# Fitting an Antibody to a Mixed Surface on Thioredoxin

The site on this Micromonosporaceae thioredoxin posed a problem of mixed chemistry. The target's nonpolar F53, L85 and W94 lay among its charged E82, R89, D92 and R95, so a binder had to cover greasy side chains without stranding charges away from water.

Target sequence: MDRSGAGTSALPSDDRPATLAADDAHPAADQILLDLGVDPATPVTLLQFSSAFCAPCRATRRVLADVATMVDGVTHLEVDAESHLDAVRALDIWRTPTTLIVSGGRVVQRASGVPGKAQVVAAVAPMIGSVA

Starting antibody Fv, with heavy and light variable domains: VH: QVQLVQSGAEMKKPGSSVKVSCKASGGIYSLLIIDWVRQAPGQGLEWMGGILIRIDTAKYAEKFQGRLTITADRATNTAYMELSSLRFEDTAIYYCARFPQGDSGDYAFDYWGQGTLVTVSS VL: DIVMTQSPLSLPVTPGEPASISCRSNQSLNGMTIGAFLNWYLQRPGQSPQVLIYFASLRAPGVPDRFSGSGSGTDFTLKISRVEAEDVGVYYCMQDRLVPFTFGPGTKVDIK

A model of the two together, with the target as the first chain:
Amino acid sequence: MDRSGAGTSALPSDDRPATLAADDAHPAADQILLDLGVDPATPVTLLQFSSAFCAPCRATRRVLADVATMVDGVTHLEVDAESHLDAVRALDIWRTPTTLIVSGGRVVQRASGVPGKAQVVAAVAPMIGSVA
Amino acid sequence: QVQLVQSGAEMKKPGSSVKVSCKASGGIYSLLIIDWVRQAPGQGLEWMGGILIRIDTAKYAEKFQGRLTITADRATNTAYMELSSLRFEDTAIYYCARFPQGDSGDYAFDYWGQGTLVTVSS
Amino acid sequence: DIVMTQSPLSLPVTPGEPASISCRSNQSLNGMTIGAFLNWYLQRPGQSPQVLIYFASLRAPGVPDRFSGSGSGTDFTLKISRVEAEDVGVYYCMQDRLVPFTFGPGTKVDIK
Repeated sequence: MDRSGAGTSALPSDDRPATLAADDAHPAADQILLDLGVDPATPVTLLQFSSAFCAPCRATRRVLADVATMVDGVTHLEVDAESHLDAVRALDIWRTPTTLIVSGGRVVQRASGVPGKAQVVAAVAPMIGSVA
Repeated sequence: QVQLVQSGAEMKKPGSSVKVSCKASGGIYSLLIIDWVRQAPGQGLEWMGGILIRIDTAKYAEKFQGRLTITADRATNTAYMELSSLRFEDTAIYYCARFPQGDSGDYAFDYWGQGTLVTVSS
Repeated sequence: DIVMTQSPLSLPVTPGEPASISCRSNQSLNGMTIGAFLNWYLQRPGQSPQVLIYFASLRAPGVPDRFSGSGSGTDFTLKISRVEAEDVGVYYCMQDRLVPFTFGPGTKVDIK
């Protein structure tokens, strides 16, 4: 289980050891993201998995909504984990809240727990500049 | 509150297998992950693996790959570990646990089973 | 695997005095969260382990405020401001950033 944004057993963006990002870019993962409502035309989606009755999930919602307001090209999408167990399995979600940063149809980073606003801004900023 | 109750102590011979159960009860609002940790006599704590009960998906420390199987019964919120090809050095107390999952409410608690002593002797 | 070390491995204490335990990792335990993925456990004699501190600095519910945790990256400290007799046992740090989760070797705290 990976509890950082550097990916499970893998990563930065394209690496297999550091937590995740590159390893998640395959056809089944792409379809799961689309089914959850990720718009491929959106440069960066902050995809949040949440549970009911979860104060840390509410804190995360606030952070990610703020970032989406602050940074053009960033959208926040929140998903109930208990209603989407197929996605939980396919995207390797081990706890809530978990945030996946999705760009180019791929999960490029993840955070388990309540992310820091500055850390999220720093993570997404390069992705906005690189979207063609 | 979550409570974890484990099966009783086991006496085993080298080369055999042991299966330990861990039943979770109580209200849980997040995904339930049960981890297995063992402690040999006079030694520290060693994480062995864990399972997400709702989807029956397990992860293992590489040291135990090939000998350890962790499974779940979602209907009863019970996790199981089975360790095969037992050796004398597998003598230990085996704990199931749920580590803290967040920063408030029930998410800030940990839960540990009472431990299951497995003794491997000839 | 992330290797965890602790110092000292044995810590004789006098009730009423402060105590400090160091934990180091060979890789950063920071993520995108405010706190690092470092927990502190106490195992009292004959008992299961019990969390004291998680995310490096947050006290678990019911844990007395004489316990505090600090640190980030690879260096962490647990402090007991004023040791009490009930604080004897083995203290473990544990990282839960990356599978396999790993514990430090433990620091045995004992009266004097």

All structures and binding effects described here were computed predictions, not measurements. Numbering runs sequentially along each chain rather than by an antibody scheme. Binder residues are marked heavy or light, and unmarked residues belong to the target. Each variant was compared with the parent sequence, the best design up to that point.

## Light D to N at position 96 and R to L at position 97

These substitutions neutralized adjacent charges in light CDR3. Light D96 had no persistent contact, while light R97 grazed the target's M1, D2, S4 and A6. With the pair, predicted binding came out weaker than for the parent sequence, which was kept.

Neither new residue engaged the target steadily, and the binder shifted, although heavy T57 gained a hydrogen bond to R89. The charges may have helped orient the loop, but their effects could not be separated.

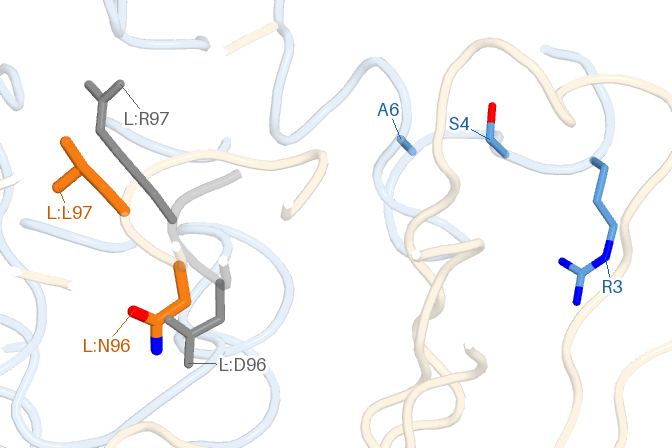
Light D to N at position 96 and R to L at position 97 near target R3, S4 and A6, with old side chains gray, new ones orange and target residues blue. Throughout, dashed lines are the polar contacts of just the one model drawn; the text follows the consensus of the predictions, so the two can differ.

## Heavy I to V at position 55

Heavy I55, in CDR2, rested against the target's helical L85 and R89 and formed a backbone hydrogen bond to R89. The variant complex was predicted to hold about as tightly as that of the parent sequence, so isoleucine stayed.

Valine preserved these interactions, and heavy R54 gained contact with L85. Isoleucine's extra carbon apparently contributed little.

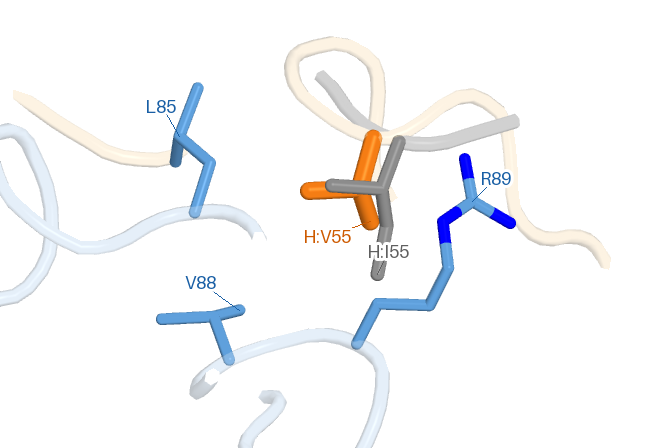
Heavy I to V at position 55 beside target L85, V88 and R89.

## Heavy G to S at position 50 and light T to A at position 33

Heavy G50, in CDR2, brushed the target's W94, and light T33, in CDR1, lay against G113. Under these substitutions, predicted affinity held roughly steady, and neither was adopted.

Serine and alanine kept the respective contacts, while heavy K59 lost its salt bridge to D92. Both positions seemed to accept these small side chains.

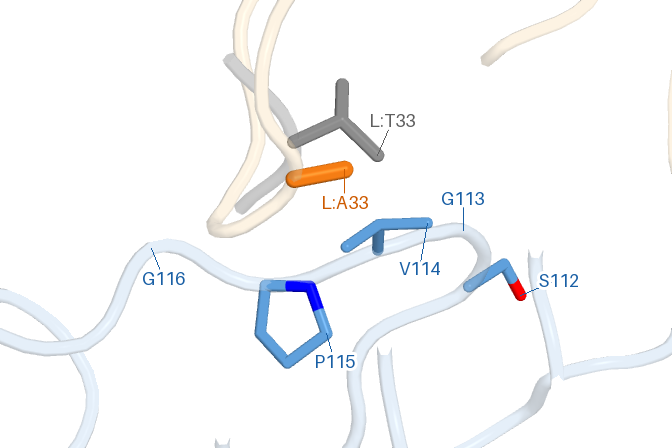
Light T to A at position 33 beside the target loop from S112 to G116.

## Heavy R to W at position 54 and Y to R at position 107

Heavy R54, in CDR2, formed a salt bridge with the target's E82, and heavy Y107, in CDR3, touched P56. Binding was computed for the double substitution, which hurt it severely, and the parent sequence stood.

Tryptophan only skimmed L85, arginine found no lasting partner, and the binder moved, with heavy S30 now hydrogen bonding to E82. Losing the charge pair or bringing a positive charge toward R95 could each have been costly.

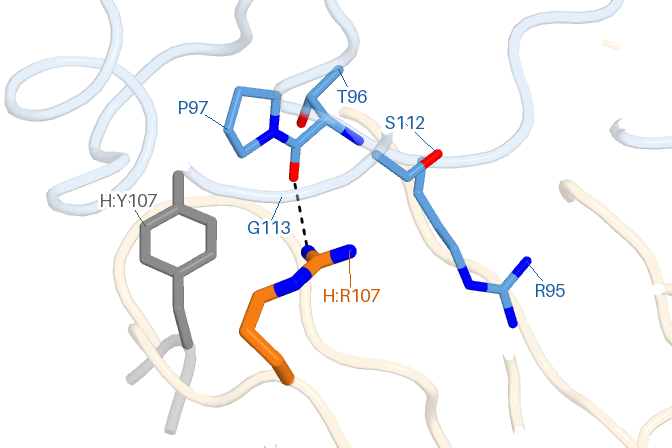
Heavy Y to R at position 107 near target R95, T96 and P97, with the old binder superposed on the new pose.

## Light T to S at position 33

This substitution removed a methyl group from light T33, which met the target's G113. Predicted binding was essentially unaffected, and threonine remained.

Serine held the same contact, although the pose shifted and heavy R54 reached L85. Together with the alanine variant, this suggested that neither the methyl nor the hydroxyl was essential.

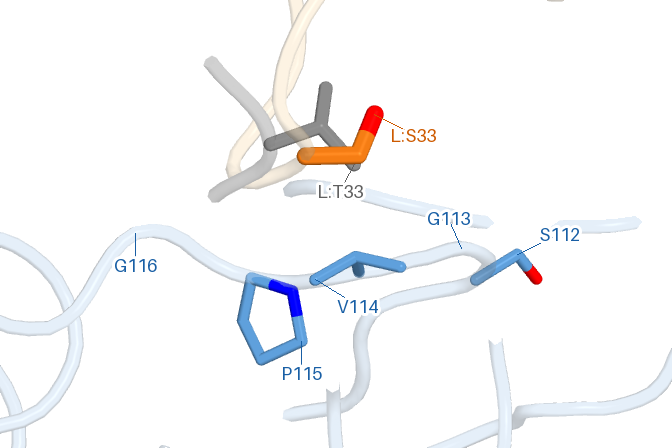
Light T to S at position 33 beside target S112, G113 and V114.

## Heavy Y to W at position 29 and light F to Y at position 101

Heavy Y29, in CDR1, leaned on the target's F53, and light F101, in CDR3, on R3. Applied together, the substitutions yielded a looser predicted binder and were discarded.

Light Y101 retained R3, but heavy W29 lost F53. The pose shifted, and heavy L31 gained a backbone hydrogen bond to E82. The lost aromatic contact was a plausible cause, though the tryptophan was never tested alone.

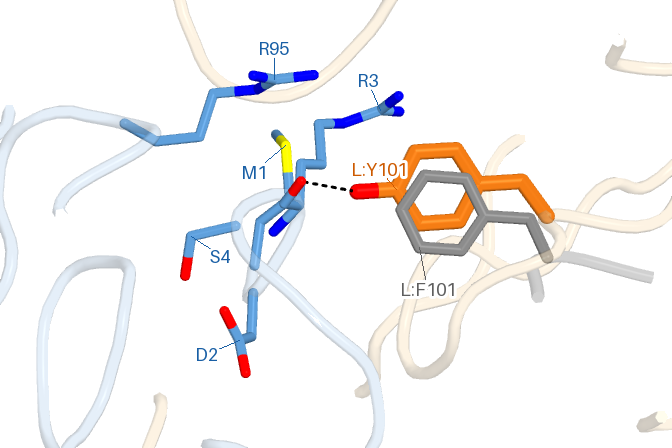
Light F to Y at position 101 near target D2, R3, S4 and R95.

## Heavy Q to M at position 101

Heavy Q101, in CDR3, made only glancing contact with the target's W94. With methionine, predicted binding came out stronger, and this variant became the parent sequence.

Heavy M101 nestled against I93, W94, R95 and T96. Heavy G102 also gained a backbone hydrogen bond to T96, and light F37 met R95. Methionine is about as long as glutamine but lacks an amide that must shed water on burial, which probably let it settle against this loop and draw its neighbors in.

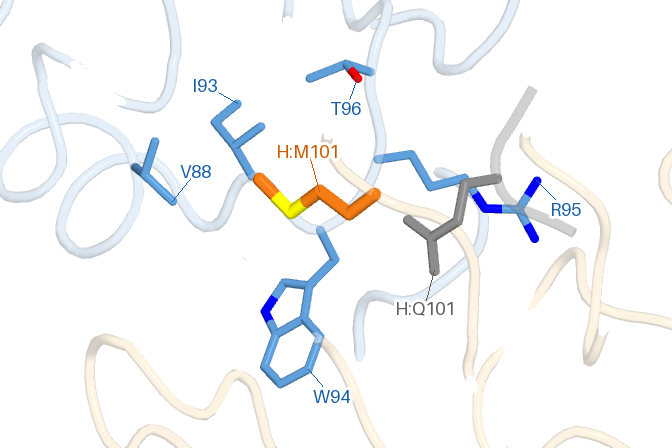
Heavy Q to M at position 101 by target I93, W94, R95 and T96, with the old binder superposed on the new pose.

## Light M to F at position 32

Light M32, in CDR1, lay among the target's strand residues Q109 and A111 and helical Q119 and V120, with a backbone-to-backbone hydrogen bond to G116. The phenylalanine complex was predicted to hold less tightly, so methionine stayed.

The ring reached I101, P115 and A123 and kept Q109, A111 and Q119, but lost V120 and the G116 bond. A rigid ring may have fitted only by displacing the backbone, so broader contact brought no benefit.

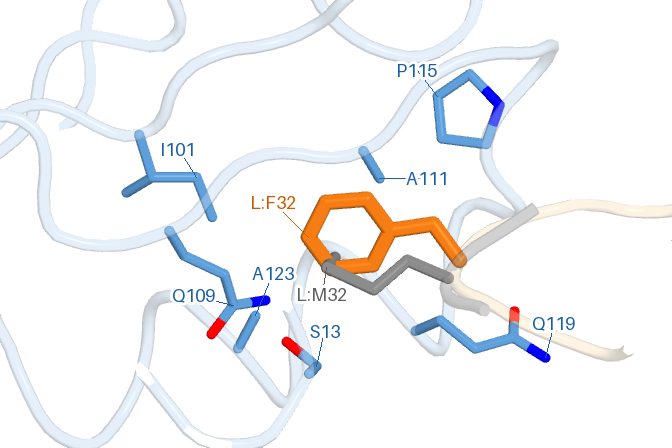
Light M to F at position 32 among target I101, Q109, A111, P115, Q119 and A123.

## Light S to W at position 28 and M to H at position 32

Light S28, also in CDR1, had no stable contact, while light M32 occupied the patch between A111 and V120. Under these substitutions, predicted affinity went down, and neither was carried forward.

Tryptophan found no partner, and the pose shifted. Histidine kept A111 and the G116 bond and hydrogen bonded to Q109, but lost Q119 and V120. Both replacements of light M32 thus gave up V120, hinting that a flexible nonpolar chain fitted best, although the tryptophan may have contributed here.

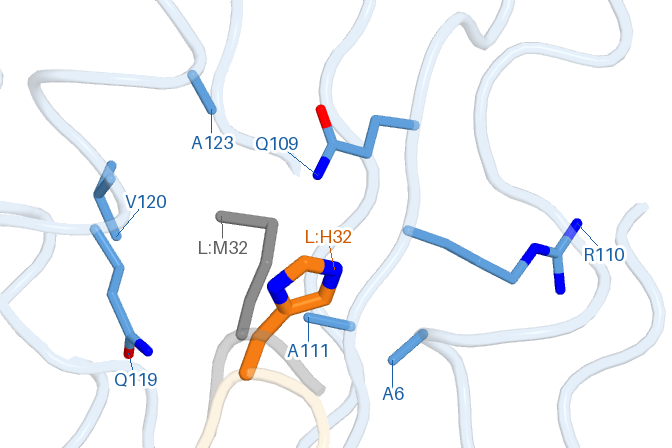
Light M to H at position 32 near target Q109, A111, Q119 and V120.

## Heavy I to Y at position 33

Heavy I33, in CDR1, sat against the target's W94. Binding was modelled for the tyrosine variant and suffered greatly, leaving the parent sequence in place.

The variant could not be placed reliably on the target, so its contacts were unknown. Tyrosine may simply have been too large for the space beside W94.

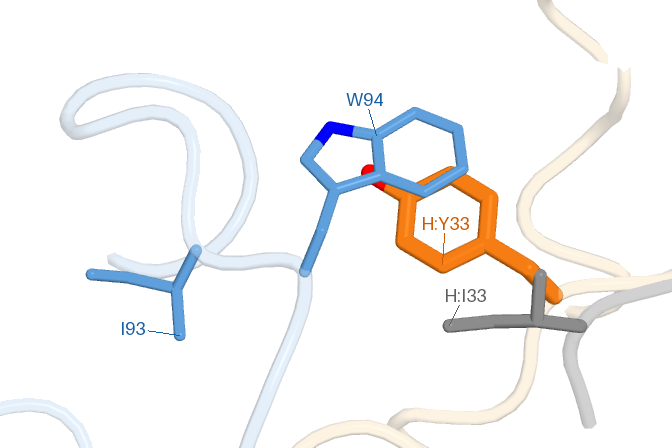
Heavy I to Y at position 33 near target I93 and W94, with the variant superposed on the earlier design's pose.

## Heavy L to I at position 31

Heavy L31, in CDR1, contacted the target's helical A81 and E82. Under this substitution, predicted binding was far worse, and leucine was retained.

Isoleucine kept E82 but lost A81, a modest change that did not explain so large an effect. Branching closer to the backbone might have disturbed the loop's shape.

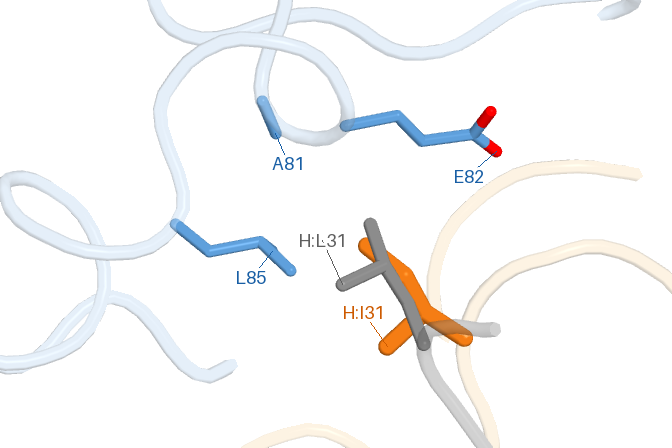
Heavy L to I at position 31 beside target A81, E82 and L85.

## Heavy I to F at position 55

Heavy I55 still met L85 and R89, with its backbone hydrogen bond to R89. Phenylalanine at this position yielded a looser predicted binder and was not kept.

It preserved those interactions and added V88, but the pose shifted. The contacts alone did not explain the loss; accommodating the ring may have compromised the fit elsewhere.

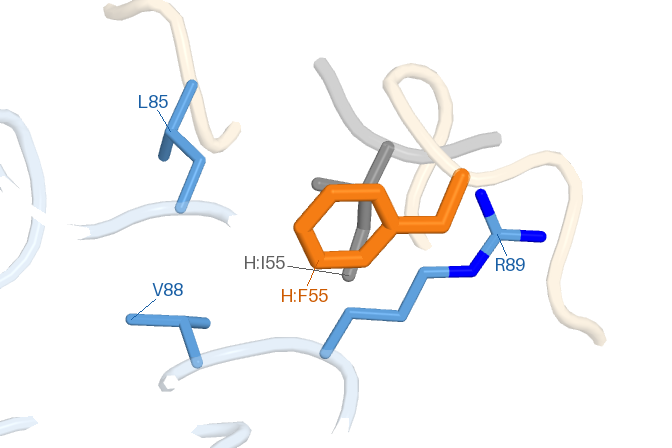
Heavy I to F at position 55 against target L85, V88 and R89.

## Heavy G to Y at position 50 and D to N at position 106

Heavy G50 lay at the fringe of the target's W94, and heavy D106, in CDR3, had no regular partner. With both substitutions, predicted binding came out far weaker, and the parent sequence was unchanged.

No dependable arrangement of the complex emerged. Crowding near W94 was a reasonable suspicion, since the much smaller serine had been tolerated at heavy position 50, but this variant did not isolate the tyrosine.

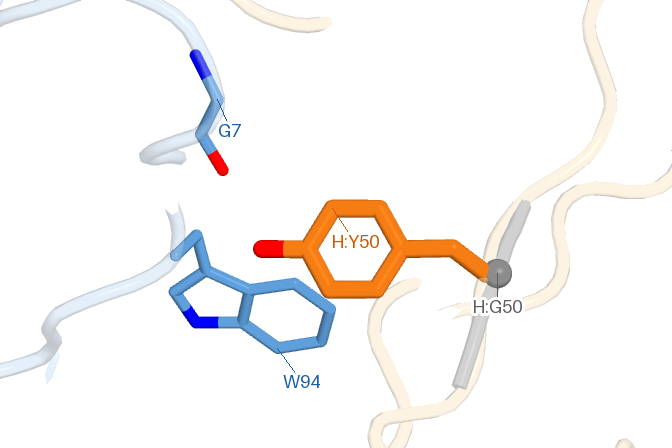
Heavy G to Y at position 50 near target G7 and W94, with the variant superposed on the earlier design's pose.

## Heavy D to N at position 106 and Y to N at position 107

In the parent sequence at this stage, neither heavy D106 nor heavy Y107 touched the target consistently. The variant complex was predicted to hold more tightly, and both asparagines were carried forward.

Heavy N107 formed a hydrogen bond with R95, while heavy N106 remained unengaged. An amide oxygen is a good acceptor for arginine, so the bond may have helped, though removing the neighboring charge could also have mattered. The result further implicated the tyrosine at heavy position 50 in the preceding variant.

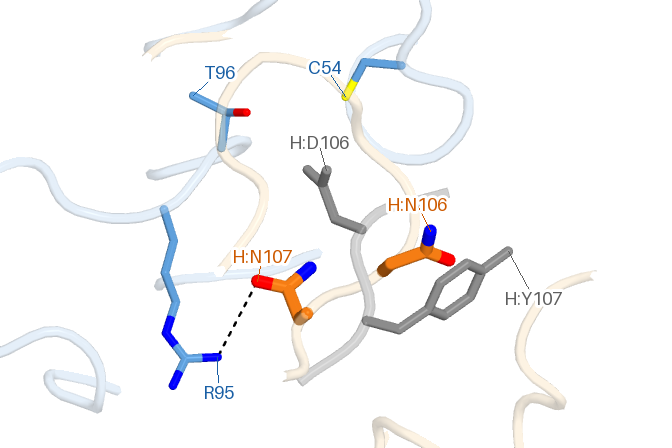
Heavy D to N at position 106 and Y to N at position 107 near target C54, R95 and T96.

## Heavy I to V at position 55 in the new parent sequence

Heavy I55 now touched the target's V88 as well as L85 and R89. Under valine, predicted affinity again held about steady, and isoleucine stayed.

All of these contacts survived, as did the backbone hydrogen bond to R89. The helix seemed to accept either branched aliphatic residue more readily than a ring.

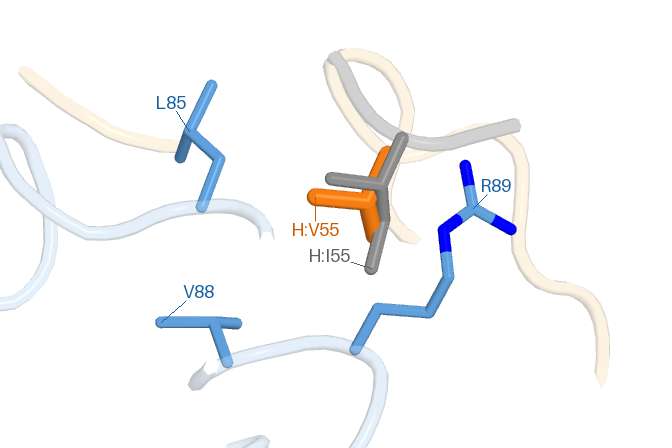
Heavy I to V at position 55 next to target L85, V88 and R89.

## The final design and what the target favored

The best design carried heavy Q to M at position 101, D to N at position 106 and Y to N at position 107. It was predicted to bind far better than the starting antibody, with a confidently modelled interface.

Final sequence: VH: QVQLVQSGAEMKKPGSSVKVSCKASGGIYSLLIIDWVRQAPGQGLEWMGGILIRIDTAKYAEKFQGRLTITADRATNTAYMELSSLRFEDTAIYYCARFPMGDSGNNAFDYWGQGTLVTVSS VL: DIVMTQSPLSLPVTPGEPASISCRSNQSLNGMTIGAFLNWYLQRPGQSPQVLIYFASLRAPGVPDRFSGSGSGTDFTLKISRVEAEDVGVYYCMQDRLVPFTFGPGTKVDIK

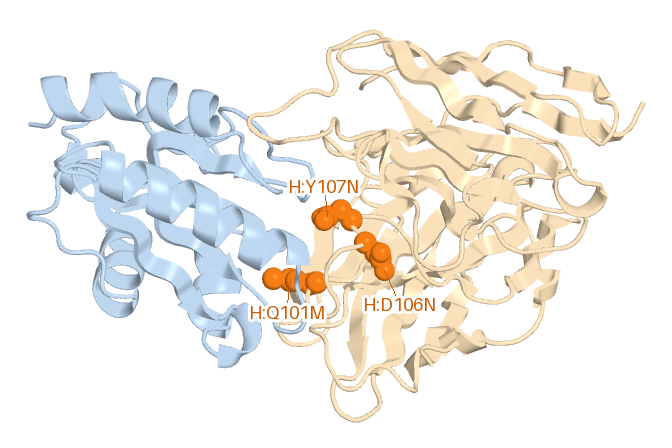
The whole final complex, with the target pale blue, the binder pale orange and side chains that differ from the start shown as orange spheres.

The predictions favored close nonpolar cover of the target loop from I93 to T96. Heavy M101, the only substitution to improve predicted binding on its own, lay along it, while heavy I33, L52, T57 and K59 surrounded W94. Polar partners met the nearby charges: heavy N107 and light D96 engaged R95, and heavy K59 paired with D92. Heavy D35 and light CDR3 held the target's N-terminal segment around R3.

On either side, the models favored leucine at heavy 31 and isoleucine or valine at heavy 55 against the target's E82 to R89 stretch. They also favored flexible methionine at light 32 between A111 and V120, with its backbone bond to G116. Heavy Y29 covered F53, and light 33 accepted threonine, serine or alanine.

The predictions argued chiefly against added bulk and altered branching at fitted positions. Rings at heavy 33, heavy 55 and light 32 each weakened predicted binding, as did isoleucine at heavy 31, and paired substitutions cast suspicion on large rings at heavy 29, 50 and 54.